# Review of a minibinder against a bacterial FAS1-like dehydratase domain-containing protein

The binder covered an exposed strand near the start of the target sequence, the loops flanking it, and the end of a neighbouring helix bearing a tryptophan. The target was a bacterial FAS1-like dehydratase domain-containing protein, and the binder a 69-residue miniprotein. All structures and outcomes here were predicted, and none rested on a binding measurement.

Target sequence: MYFEELKTGQSFALAGVTITEEQVRSFAEQYDPLRLHLDEEYAKTTRFGAIIAPGVMSFMLLWKQFLKWDVFGEQTVAGKSTKIEWFAPVFVGDVLSGEARITDTRVHNAYNGIVEVTVDIYNQKGGHVIRDVTETVVARRKE

Starting binder: GKVKMTVKAKFYKDEDGDYVLTLSASADNGKSMKSKITFANMSEEEARKNAERFVKKFKEQAEEYILQQ

At the start, the binder's third strand ran along target Gln10 to Ala13, while its helix lay across target Trp69 and Ala15. Each variant made swaps in the reference, meaning the best binder design up to that point.

1. Threonine 38 to isoleucine, asparagine 50 to lysine and arginine 53 to lysine together improved the modelled interface, and all were carried forward. On the third strand, Ile38 kept threonine's contacts with target Lys7 and Gln10, including a backbone hydrogen bond to the latter. In the helix, Lys50 only grazed target Met1 and Glu5, and Lys53 lost arginine's bond to the target's Asp70 backbone. Isoleucine may have better suited the nonpolar stems of the target side chains, but no swap was isolated.

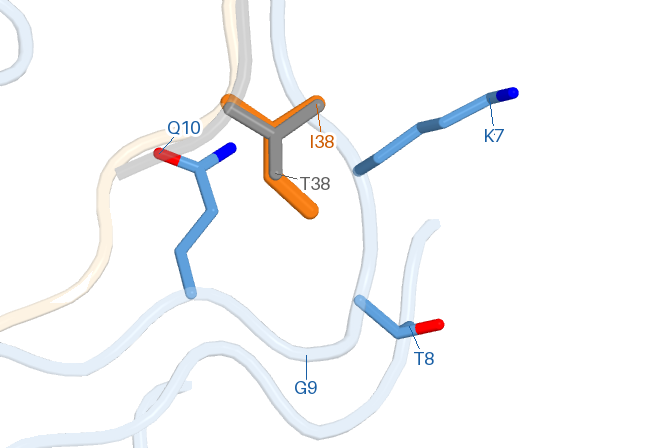
Threonine 38 to isoleucine, with the old side chain gray, the new one orange, and target Lys7 to Gln10 blue. Here and below, any dashes link polar atoms that lie close in one sampled model; only those that persist from model to model count as bonds in the text.

2. Lysine 36 to arginine, isoleucine 37 to methionine and alanine 40 to serine came out behind in the prediction, so the reference stood. Arg36 preserved the backbone pairing with target Ser11, and Met37 still lay against target Phe12 and Trp69. In the following loop, Ser40 held target Glu5 but lacked alanine's contact with target Lys7. That loss, or methionine's greater flexibility, may have contributed.

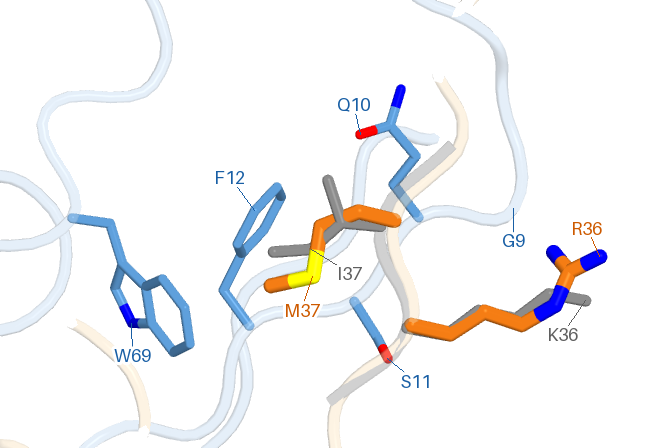
Isoleucine 37 to methionine and lysine 36 to arginine, beside target Ser11, Phe12 and Trp69.

3. Threonine 22 to aspartate, serine 32 to alanine and glutamate 52 to lysine were predicted to be harmless but brought no clear gain, and were not kept. These positions, on the second strand, third strand and helix respectively, made no lasting contact with the target before or after.

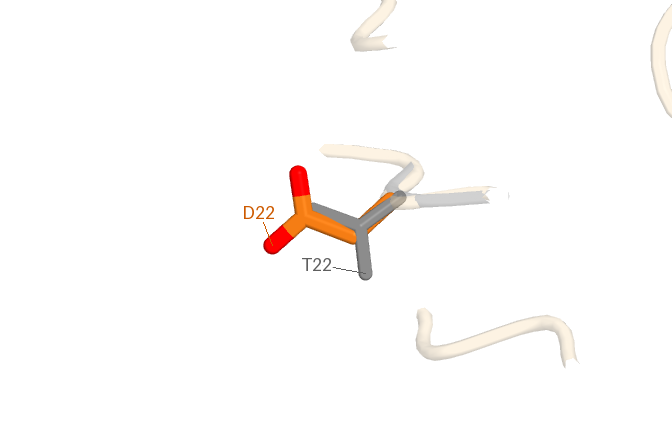
Threonine 22 to aspartate, with no target residue near enough to be drawn.

4. With glutamate 46 to leucine, phenylalanine 54 to histidine and lysine 57 to asparagine, all in the helix, the modelled interface deteriorated sharply. Phe54 had spanned target Met1, Trp69 and Val71, whereas the more polar histidine reached only Trp69. Leu46 removed a like-charge pairing with target Glu5 but also a salt bridge to target Arg141, and Asn57 lost the bond to the target's Lys68 backbone. New contacts from binder Leu23 and Lys50 apparently did not compensate, and the swaps were dropped.

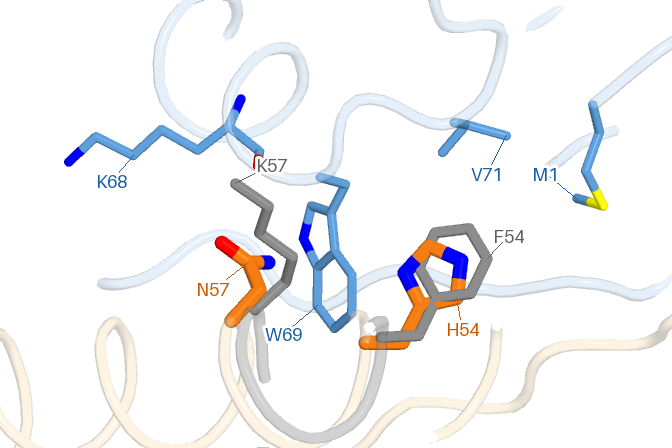
Phenylalanine 54 to histidine and lysine 57 to asparagine, with target Met1, Lys68, Trp69 and Val71.

5. Serine 35 to tryptophan, alone, was predicted to impair binding severely and was discarded. From the third strand, serine had hydrogen-bonded to the target's Ala13 backbone while sitting against target Trp69. With tryptophan, the binder could not be placed reliably. The likely reading was that a bulky ring did not fit where a small hydroxyl had.

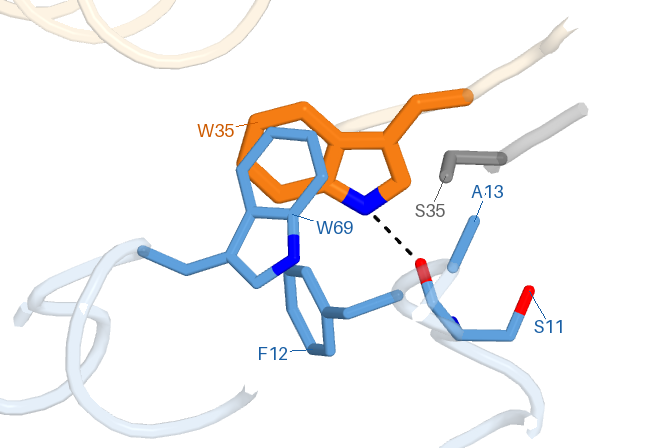
Serine 35 to tryptophan, near target Ser11, Phe12, Ala13 and Trp69.

6. Aspartate 18 to glutamine, lysine 36 to glutamine and alanine 40 to arginine fell far behind the reference in the prediction. On the second strand, Gln18 replaced a salt bridge to target Lys7 with a neutral hydrogen bond. Gln36 and Arg40 kept their backbone bonds, and Arg40 also reached target Leu6. Removing a negative charge while adding a positive one near target Lys7 was a plausible cause.

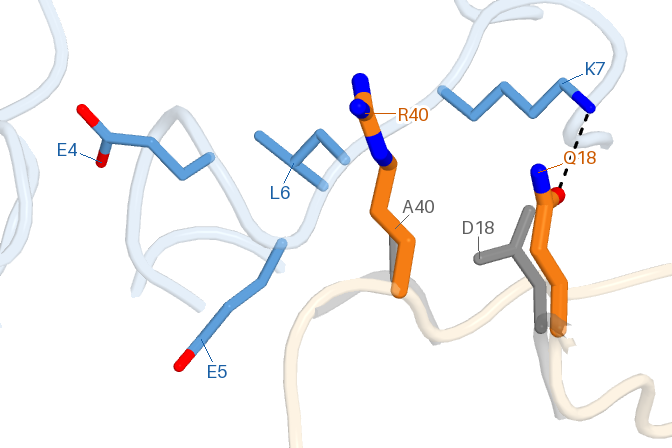
Alanine 40 to arginine and aspartate 18 to glutamine, alongside target Glu4 to Lys7.

7. Serine 35 to glutamine, glutamine 61 to tryptophan and tyrosine 65 to glutamine were predicted to be harmful and were set aside. Gln35 added contacts with target Ser11 and Phe12, and the binder's Gln65 bonded to the target's Gly16 backbone. Trp61 spread over target Ala13 to Ala15 but gave up glutamine's hydrogen bonds. Meanwhile, binder Lys36 lost its pairing with target Ser11 and binder Met33 left target Ala13, suggesting that added bulk had shifted the third strand.

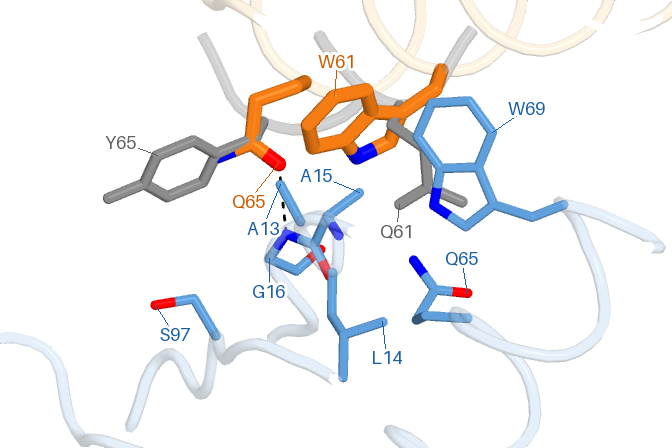
Glutamine 61 to tryptophan and tyrosine 65 to glutamine, with target Ala13 to Gly16, Gln65 and Trp69.

8. Tyrosine 65 to histidine, alone, was predicted to improve binding, and this variant became the reference. Late in the helix, tyrosine had rested on target Ala15 and Gly16. Histidine stayed against Ala15 and hydrogen-bonded to the Gly16 backbone, so a compact polar ring probably suited this loop better. Glutamine had made a similar bond in variant 7, where the accompanying swaps may have masked any benefit.

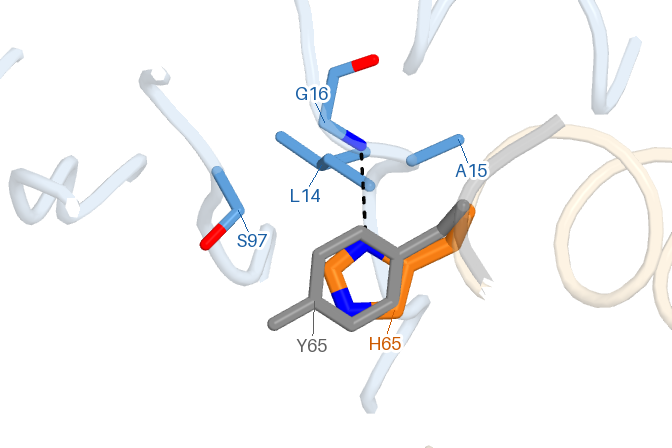
Tyrosine 65 to histidine, beside target Leu14, Ala15, Gly16 and Ser97.

9. Aspartate 18 to leucine, phenylalanine 58 to lysine and glutamate 64 to asparagine were predicted to be very harmful, leaving the reference unchanged. No dependable bound arrangement emerged. Asp18 and Glu64 had formed salt bridges with target Lys7 and Lys68 respectively, and Phe58 had leaned on target Trp69. Losing those acids while putting a charge into an aromatic contact could have accounted for the result.

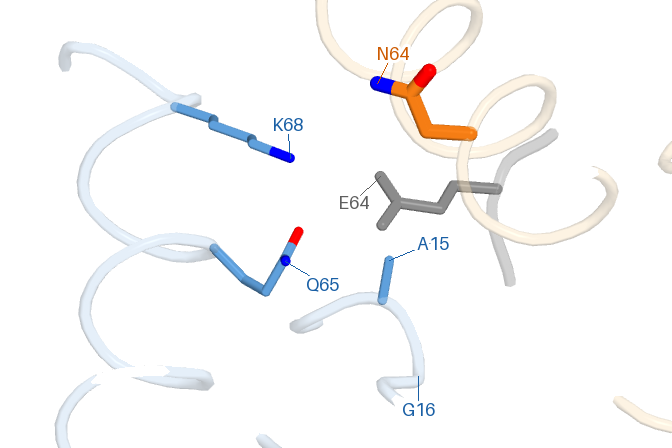
Glutamate 64 to asparagine, near target Ala15, Gly16, Gln65 and Lys68.

10. The modelled interface deteriorated under isoleucine 37 to leucine, lysine 50 to proline and phenylalanine 58 to tyrosine, and none was kept. Leu37 still met target Phe12 and Trp69, and Tyr58 still met Trp69. Pro50 lost lysine's faint contacts, and binder Glu46 no longer sat close to target Glu5. These changes explained little, though proline, lacking a backbone amide hydrogen, may have disturbed the helix.

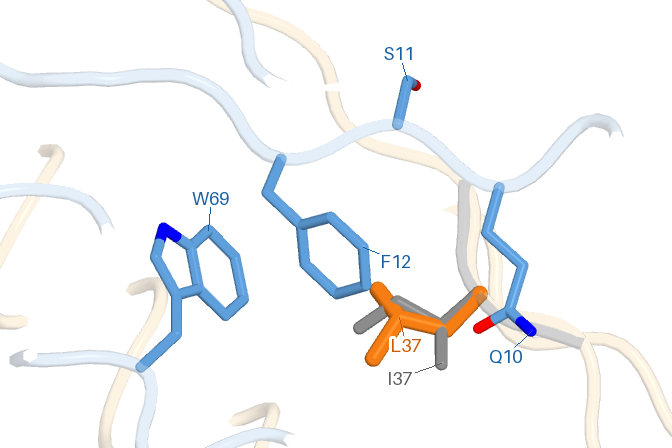
Isoleucine 37 to leucine, with target Gln10, Ser11, Phe12 and Trp69.

11. Serine 35 to leucine, isoleucine 38 to threonine and lysine 57 to isoleucine came out far behind in the prediction and were discarded. The nonpolar Leu35 and Ile57 still touched target Trp69 but lost the hydrogen bonds to the target backbone at Ala13 and Lys68. Thr38 kept its backbone bond to target Gln10 without nestling against it. Binder Lys36 also came unpaired from target Ser11, and binder Ile37 left target Trp69, again suggesting strand displacement by a larger residue 35.

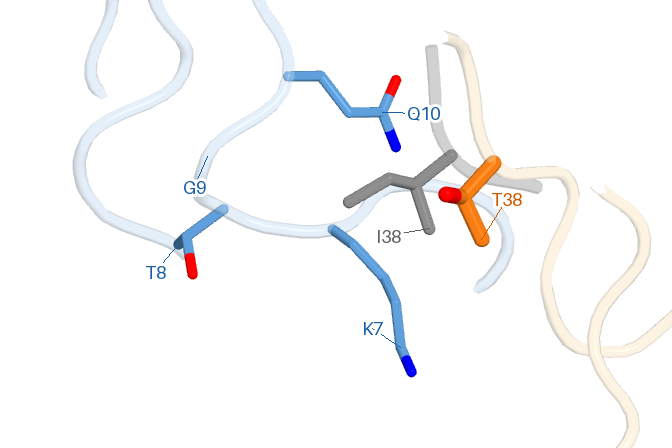
Isoleucine 38 to threonine, alongside target Lys7 to Gln10.

12. Lysine 36 to serine, isoleucine 37 to leucine and lysine 57 to tyrosine were predicted to impair binding greatly, so the reference stood. Ser36 maintained the backbone pairing, but Leu37 lost target Trp69, and Tyr57 exchanged the bond to the target's Lys68 backbone for contact with target Asp70. Binder Lys53, which in the current reference made a salt bridge and hydrogen bond with Asp70, lost both. The tyrosine may have crowded it out.

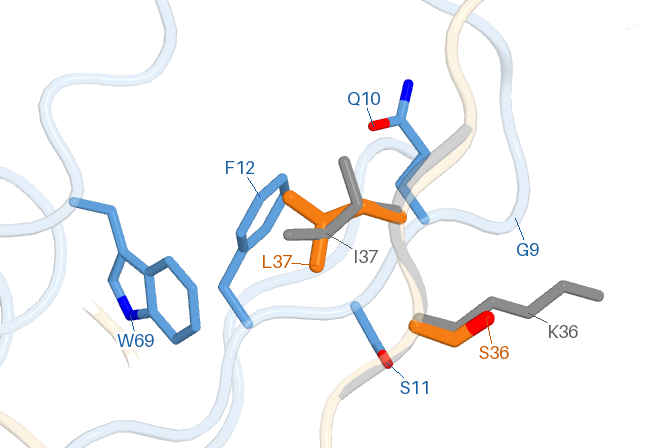
Isoleucine 37 to leucine and lysine 36 to serine, beside target Ser11, Phe12 and Trp69.

13. After isoleucine 37 to tryptophan, lysine 50 to histidine and glutamine 69 to asparagine, the modelled interface deteriorated greatly, and the swaps were dropped. Trp37 kept target Phe12 but traded target Trp69 for Met1 and Val71. His50 settled against target Met1, and the binder's terminal Asn69 bonded to target Gly16. Binder Ser35 switched its hydrogen bond from target Ala13 to Ser11, and contacts with target Glu5 and Asp70 were lost, perhaps because the large ring rearranged the interface.

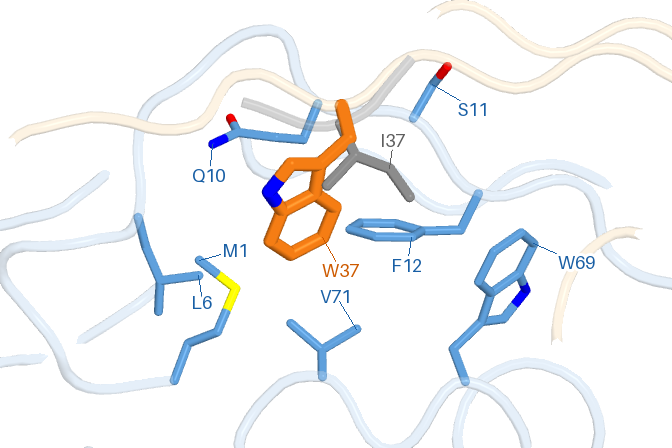
Isoleucine 37 to tryptophan, among target Met1, Phe12, Trp69 and Val71.

14. Methionine 33 to lysine, on the third strand, was predicted to be harmful and was not kept. Lysine retained the contact with target Ala13 and added hydrogen bonds to the target backbone at Leu14 and Gly98, so the contacts did not explain the outcome. Partly shielding a charge from water may have cost more than those bonds returned.

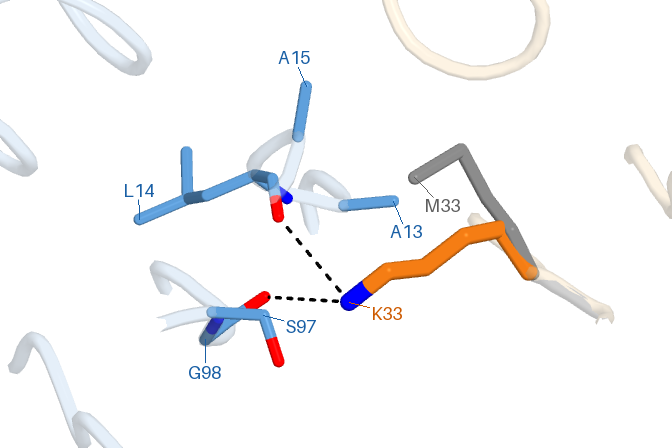
Methionine 33 to lysine, near target Ala13, Leu14 and Gly98.

15. Threonine 22 to aspartate, lysine 36 to histidine and valine 55 to isoleucine came out about level in the prediction, and the reference was retained. Binder positions 22 and 55 remained without stable target contacts. His36 bonded to target Ser11 as lysine had, consistent with a pairing made through the backbone.

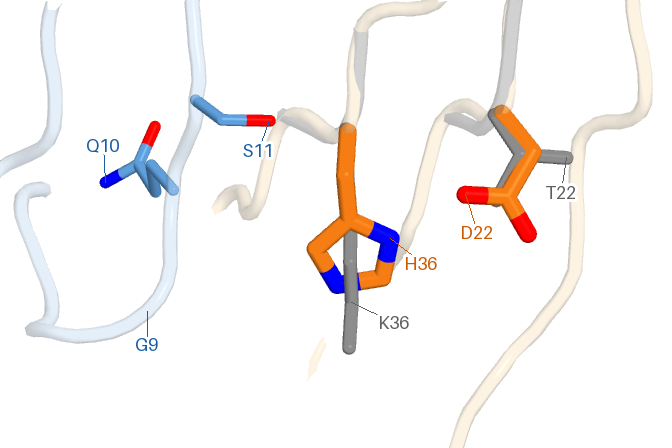
Lysine 36 to histidine and threonine 22 to aspartate, with target Gly9, Gln10 and Ser11.

16. Phenylalanine 39 to arginine, phenylalanine 58 to tryptophan and glutamine 61 to leucine were predicted to impair binding severely and were set aside. The binder's placement became too uncertain to assign contacts. Phe39 had covered target Met1, Phe58 had met target Trp69, and Gln61 had hydrogen-bonded to target Ala15 and Gln65. Charge at a nonpolar site, added bulk and lost hydrogen bonding were all possible causes.

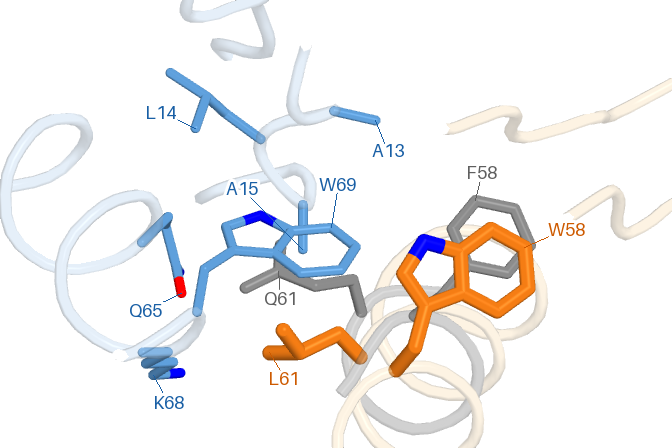
Glutamine 61 to leucine and phenylalanine 58 to tryptophan, near target Ala15, Gln65 and Trp69.

17. Glutamate 64 to proline came out behind the reference in the prediction. Glutamate had touched target Ala15, hydrogen-bonded to target Gln65 and formed a salt bridge with target Lys68. Proline sustained none of these and may also have strained the helix, so the effects of charge and shape could not be separated.

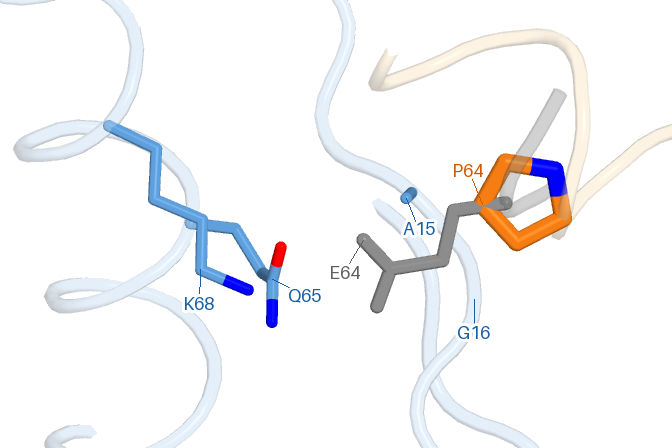
Glutamate 64 to proline, beside target Ala15, Gln65 and Lys68.

The best design was variant 8, which came out far ahead of the start in the prediction. It carried threonine 38 to isoleucine, asparagine 50 to lysine, arginine 53 to lysine and tyrosine 65 to histidine, and its interface was modelled with confidence.

Final binder: GKVKMTVKAKFYKDEDGDYVLTLSASADNGKSMKSKIIFANMSEEEARKKAEKFVKKFKEQAEEHILQQ

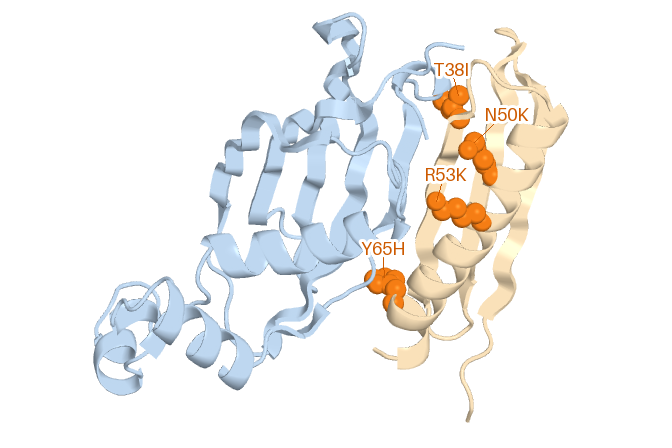
The whole final complex, with the target pale blue, the binder pale orange, and side chains that differ from the start as orange spheres.

The predictions favored a binder strand paired closely with the target, through backbone bonds from positions 36, 38 and 40 to target Ser11, Gln10 and Glu5, with a small serine at 35 and methionine over lysine at 33. Beside it, binder Ile37, Phe39, Phe54 and Phe58 covered the target's nonpolar patch of Met1, Phe12, Trp69 and Val71, although these positions were only tested in combined swaps.

Around that core, the favored design had acids at 18 and 64 facing target Lys7 and Lys68, and hydrogen-bond donors at 53, 57, 61 and 65 reaching the target's backbone. Histidine at 65 was the only gain traced to a single swap. The predictions went against bulk at 35 and proline in the helix and, less directly, against replacing Ile37, making the aromatic core more polar or removing the acid opposite target Lys7. Extra contacts did not by themselves bring a predicted gain, and every variant seen to lose the pairing with target Ser11 fell behind.